# Substitutions in a minibinder against an Idiomarina phage protein

The binder covered a patch of an Idiomarina phage protein where several strands lie beside a helix and a loop. This surface mixed aliphatic and aromatic side chains with glutamines and several acidic residues.

Target sequence: MDLLSAIEDRLGQIQVSGKALFKRIDQAVDASTILDATQVRADGAFVVPIEDGAQSNERTTGRYSQLIRERFGVLIACRSVNDALGSTVNRRLAEMKRAVRSAIAGYEPGEPYESIVFEQGQLFEFRKGGVLWIDEFSVEYIYEGQS

Starting minibinder, 63 residues: SYEKLTLEDYKELAKEFAKIAKEKGEEEAVKELKEALAKYPPLGSTLQRVYVYSIKRKWRRKQ

All structures and binding outcomes here were predicted, and none was measured. At the start, binder helix 3 ran across the patch from target E136 to target D30, while helix 1 lay against target L35, D36 and T38. Each variant was made from, and compared with, the best design so far, called the working design. Substitutions were carried forward only where stated.

## T46Y/S54L

In helix 3, binder T46 hydrogen-bonded to target E136, and binder S54 rested against target S32. The T46Y/S54L variant showed reduced predicted binding. It could not be placed reliably on the target. Either larger side chain may have crowded the interface.

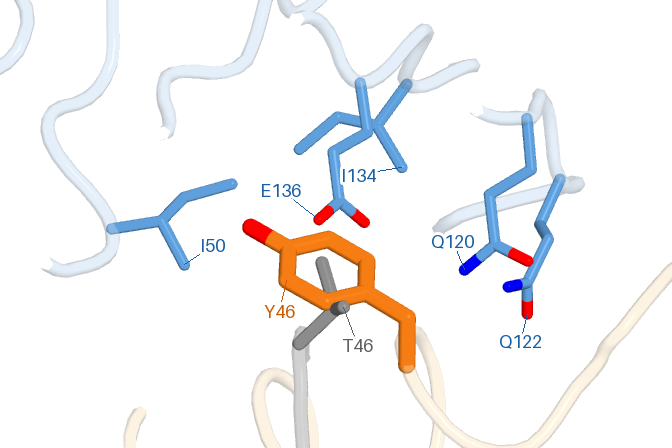
T46Y near target I50, Q120, Q122, I134 and E136, with the old side chain gray, the new one orange and target residues blue. Here and below, any dashes link polar atoms that lie close in one sampled model; a bond that most other predictions lack is treated as absent in the text.

## L43N/S54Y

Binder loop residue L43 had no consistent target contact, while binder S54 touched target S32. Modeling suggested that, upon L43N/S54Y, the binder lost affinity. No dependable complex emerged. Tyrosine may have been too bulky, although the loop substitution could also have contributed.

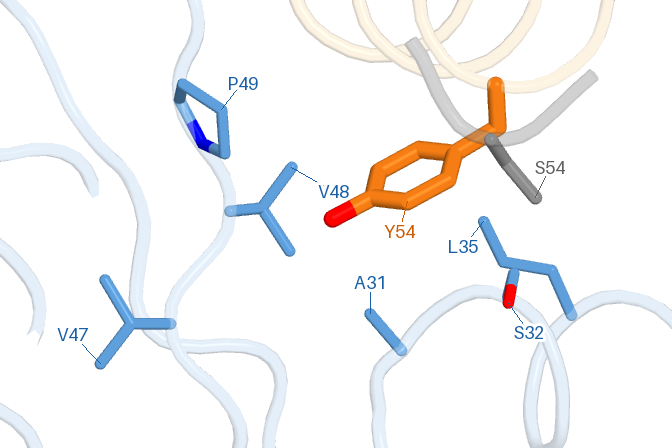
S54Y near target A31, S32, L35 and V48.

## E32V/Y51F

Binder E32, in helix 2, made no regular contact, and Y51, in helix 3, lay against target F124. Once E32V/Y51F was in the sequence, predicted affinity was far higher, and this became the working design.

The binder shifted, bringing F51 against target A31 and L35, while its V32 stayed out of contact. Binder K4 gained a salt bridge to target E125, and binder L5 reached target L35, as helix 1 gave up some contacts with target D36 and T38. Removing the hydroxyl plausibly let the ring settle on a nonpolar surface, but neither substitution was tested alone.

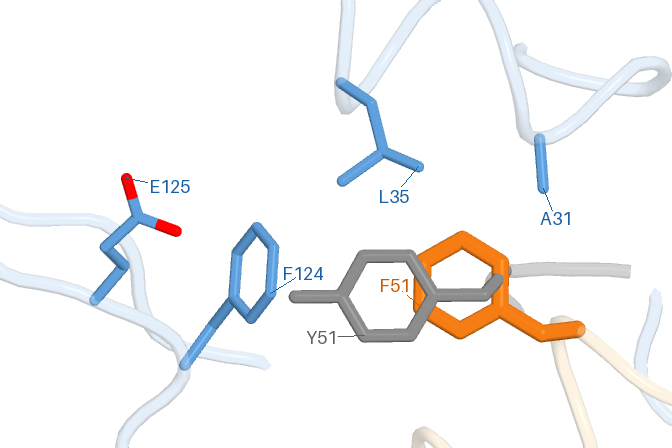
Y51F near target A31, L35, F124 and E125.

## L47E

Binder L47, in helix 3, nestled against target Q122, F124 and I134. Under L47E, predicted binding was far worse. The binder's placement became uncertain, probably because burying a carboxylate against these largely nonpolar neighbors is costly.

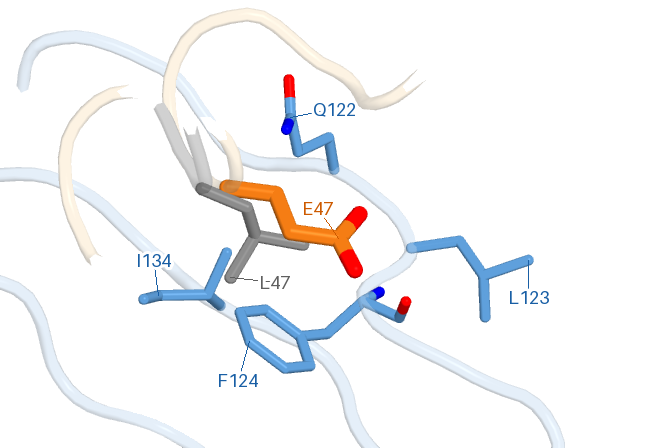
L47E near target Q122, L123, F124 and I134.

## K58E

Binder K58, late in helix 3, formed a salt bridge with target D30. The K58E variant showed greatly reduced binding in the model. No reliable arrangement was found. Reversing the charge likely turned attraction to the aspartate into repulsion.

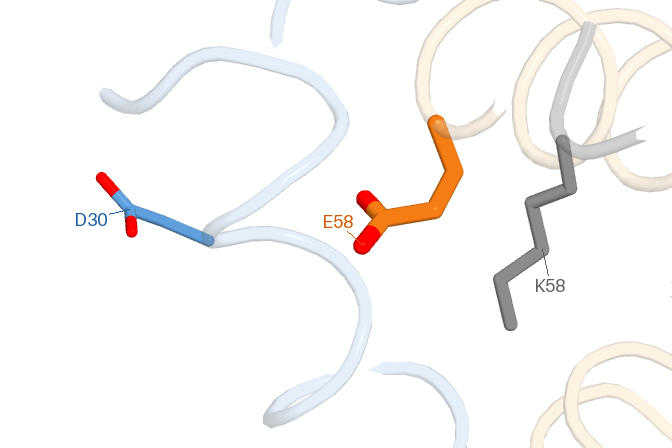
K58E near target D30.

## Y53W/K58I

In helix 3, binder Y53 lay on target P49 and I50, and binder K58 paired with target D30. Modeling suggested that, upon Y53W/K58I, the binder lost much of its affinity. The complex was poorly defined. Isoleucine cannot form the salt bridge, and tryptophan may have fitted badly, but their effects were not separated.

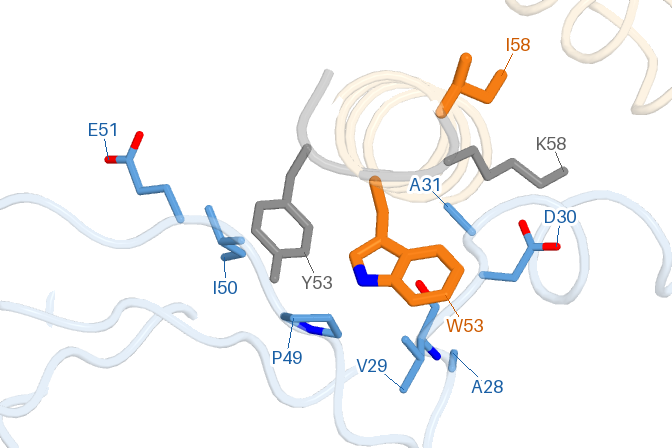
Y53W/K58I laid onto the earlier pose, near target D30, P49, I50 and E51.

## S54R

Binder S54 now touched target A31 and hydrogen-bonded to its backbone. Once S54R was in the sequence, computed affinity was far lower. Arginine bonded instead to the backbone of target A28 and V29. Binder K58 lost its bridge to target D30, and binder Y10 left target S32, suggesting that the long side chain made its contacts at the expense of others.

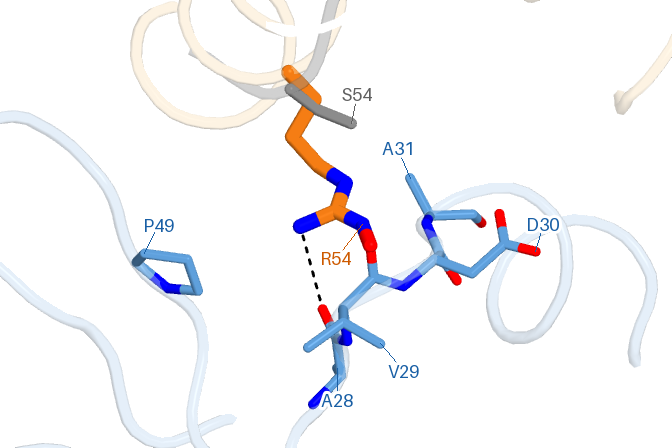
S54R near target A28, V29, D30 and A31.

## T46H

Binder T46 hydrogen-bonded to target Q120, Q122 and E136 and touched target I134. Under T46H, modeled binding was far worse. The binder found no clear position. An imidazole ring probably could not reproduce the close hydrogen bonding of threonine's hydroxyl.

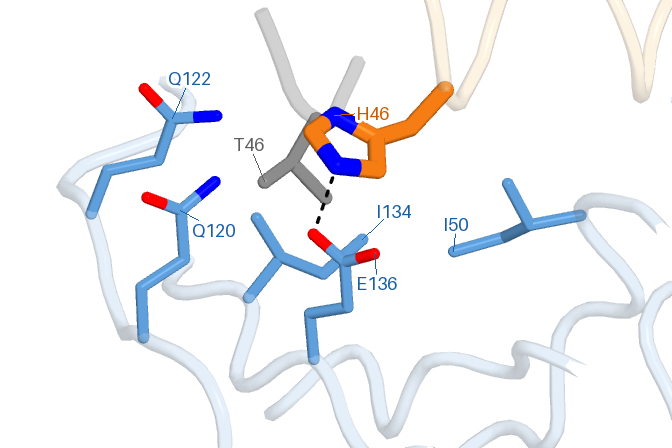
T46H near target Q120, Q122, I134 and E136.

## K11R/V32I

Neither binder K11, in helix 1, nor V32, in helix 2, consistently touched the target. The K11R/V32I variant showed sharply reduced predicted binding. It gave no trustworthy complex, and the contacts did not explain why such conservative changes cost so much.

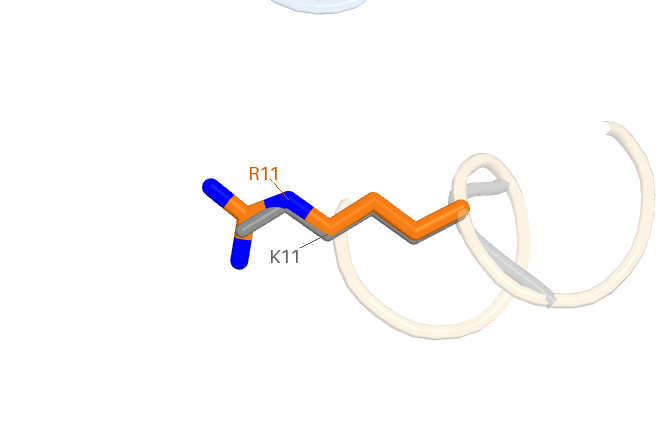
K11R laid onto the earlier pose, with no target residue close enough to draw.

## S54W

Binder S54 sat against target A31, bonded to its backbone. Modeling suggested that, upon S54W, the binder suffered a large loss of affinity. Tryptophan spread over target A28 through A31 and V48, but the bridge from binder K58 disappeared, as did contacts from binder L5 and Y10 to the target helix. As with arginine, bulk here seemed to disturb the surrounding interface.

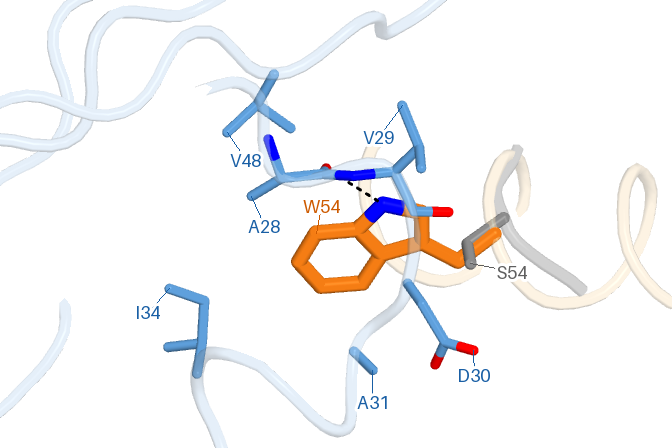
S54W near target A28, V29, D30, A31 and V48.

## L47Y

Binder L47 contacted target Q122, F124 and I134. Once L47Y was in the sequence, predicted affinity was about the same, and leucine stayed. Tyrosine touched only target F124, where aromatic packing may have made up for the lost contacts.

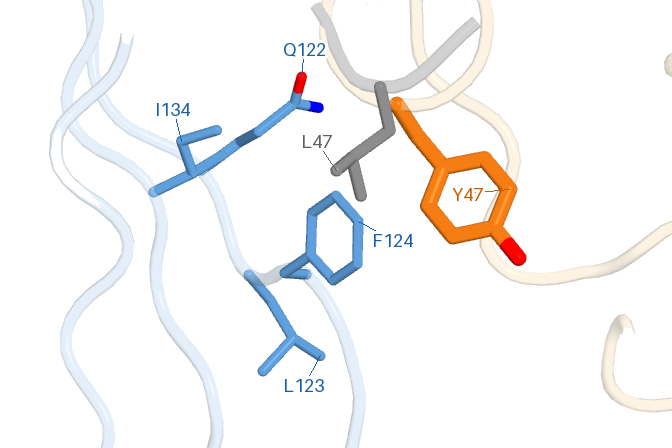
L47Y near target Q122, L123, F124 and I134.

## P42L

Binder P42, in the loop before helix 3, only grazed target Q122, L123 and F124. Under P42L, computed binding was far worse. No well-defined complex formed. Such light contacts hardly explained the loss, so proline's rigid backbone may have been shaping the loop.

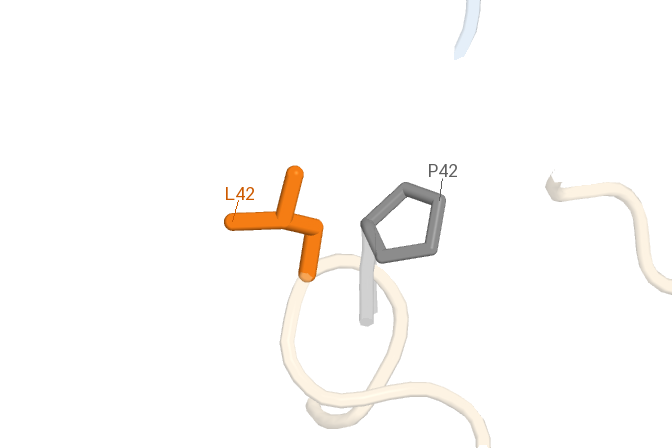
P42L laid onto the earlier pose, with no target residue within drawing range.

## L47D

Binder L47 covered target F124 and I134, beside Q122. The L47D variant showed greatly reduced predicted binding. As with glutamate, the binder could not be placed with confidence, suggesting that this nonpolar site disfavored negative charge at either side-chain length.

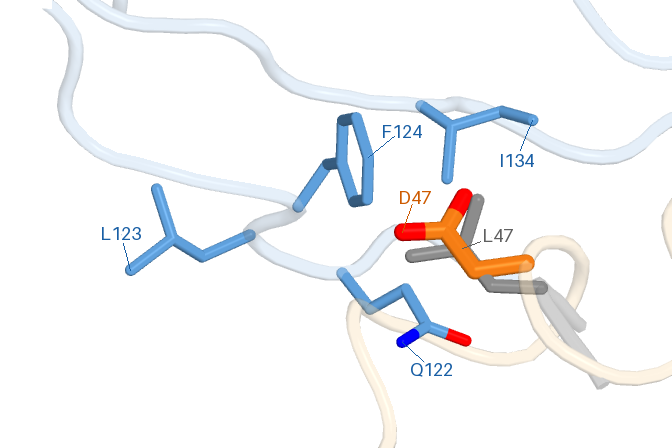
L47D laid onto the earlier pose, near target Q122, F124 and I134.

## L43H/T46A

Binder L43 made a backbone hydrogen bond to target Q122, and binder T46 bonded to target Q120, Q122 and E136. Modeling suggested that, upon L43H/T46A, the binder lost affinity. Histidine made no lasting contact. Alanine kept its backbone bond to target Q122 but had no hydroxyl for the others. Binder L7 also left target L35 and D36, and binder K4 approached the like-charged target R127. The missing hydrogen bonds were a likely cause, with either substitution possibly responsible.

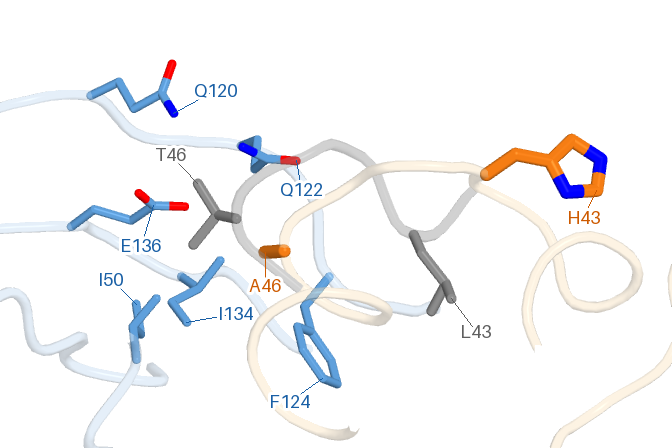
L43H/T46A near target Q120, Q122, F124 and E136.

## L7S/V50I

Binder L7, in helix 1, leaned on target S32, L35 and D36, while binder V50, in helix 3, met target V48 and I50. Once L7S/V50I was in the sequence, expected affinity was far lower. Serine offered only a hydrogen bond to target D36. The new isoleucine also reached target I134, while binder T46 lost that contact and its backbone bond to target Q122. Lost helix 1 packing, crowding near the threonine, or both could have been the cause.

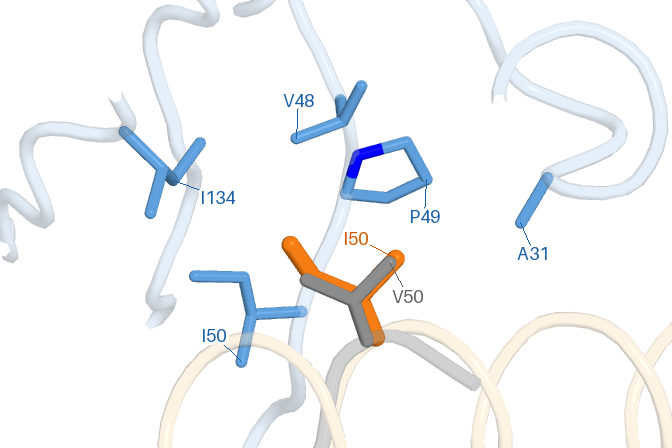
V50I near target V48, P49, I50 and I134.

## P42G

Binder P42 brushed target Q122 through F124. Under P42G, predicted binding was far worse. The bound position was again unclear. Since a larger and a smaller replacement both fared badly, proline's restraint of the loop probably mattered more than its size.

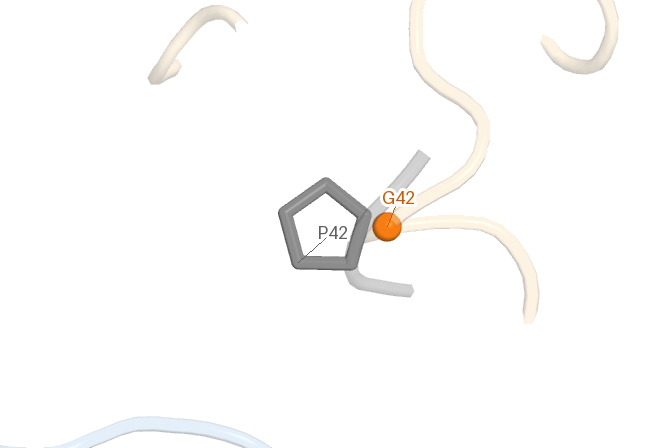
P42G laid onto the earlier pose, with no target residue near enough to show.

## P41F

Binder P41, in the same loop, had no persistent target contact. The P41F variant showed improved predicted binding and became the working design. Phenylalanine reached target F124, and the added aromatic packing likely helped. Binder K56 took over the salt bridge to target E51 from binder R49, and binder L43 lost its backbone bond to target Q122.

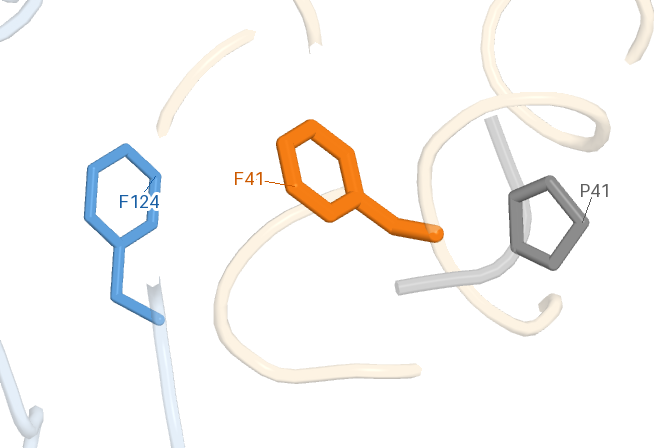
P41F near target F124.

## Q48N

Binder Q48, in helix 3, did not regularly touch the target. Modeling suggested that, upon Q48N, the binder gained affinity, and the substitution was kept. Asparagine also made no consistent contact, and the bridge from binder K56 to target E51 vanished, so the contacts left the gain unexplained.

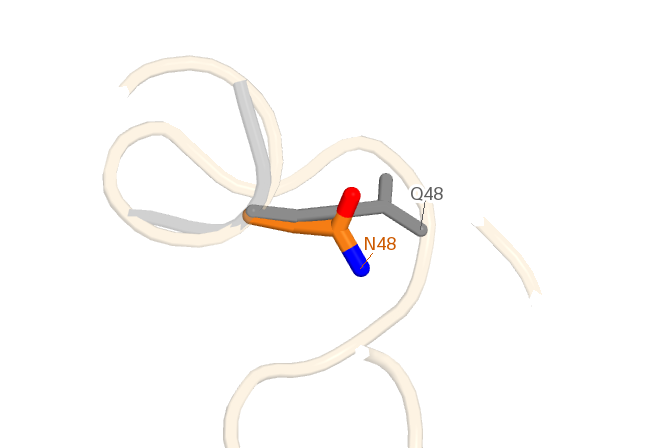
Q48N, with no target residue close enough to draw.

## S45Y

Binder S45, just before helix 3, skimmed target Q122. Once S45Y was in the sequence, predicted affinity was far lower. Tyrosine pressed against that glutamine, which lost its hydrogen bond to the backbone of binder L47. The ring may have disturbed the fit at the start of the helix.

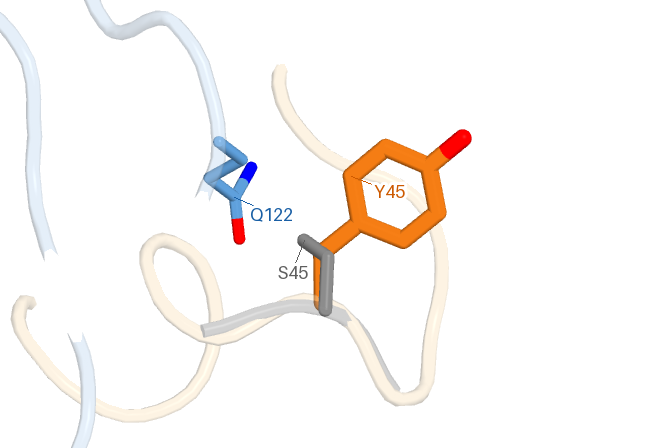
S45Y near target Q122.

## The final design: E32V/P41F/Q48N/Y51F

The best design carried these four substitutions. It was predicted to bind far better than the start, with a confidently modeled interface.

Final sequence: SYEKLTLEDYKELAKEFAKIAKEKGEEEAVKVLKEALAKYFPLGSTLNRVFVYSIKRKWRRKQ

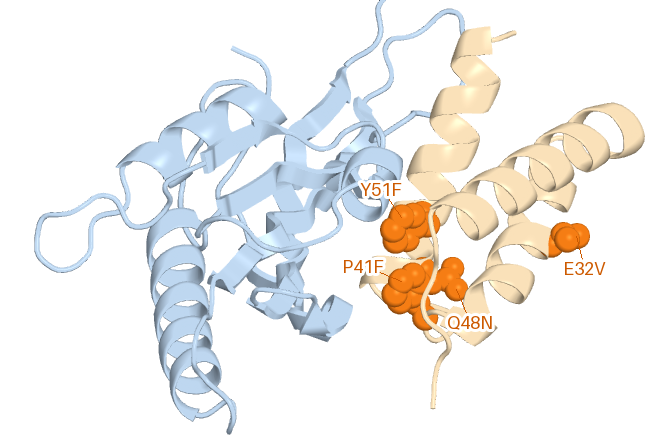
The final complex, with the target pale blue, the binder pale orange and the side chains of E32V/P41F/Q48N/Y51F as orange spheres.

## What the predictions favored

Binder helix 3 carried most of the interface. The predictions favored threonine at binder position 46, bonding to target Q120, Q122 and E136, a small serine at 54 against target A31, and lysine at 58 opposite target D30.

Nonpolar side chains suited the surface between these anchors. Binder L47 covered target F124 and I134, with tyrosine tolerated, and binder F41 added a ring against target F124. Binder F51, introduced together with V32, met target A31, L35 and F124. Binder V50 and Y53 covered the target strand from V48 to E51, while binder L5, L7 and Y10 gathered around target L35.

The predictions disfavored acids at binder positions 47 and 58, bulky residues at 45, 46 and 54, and the loss of proline at 42, even though that residue scarcely touched the target.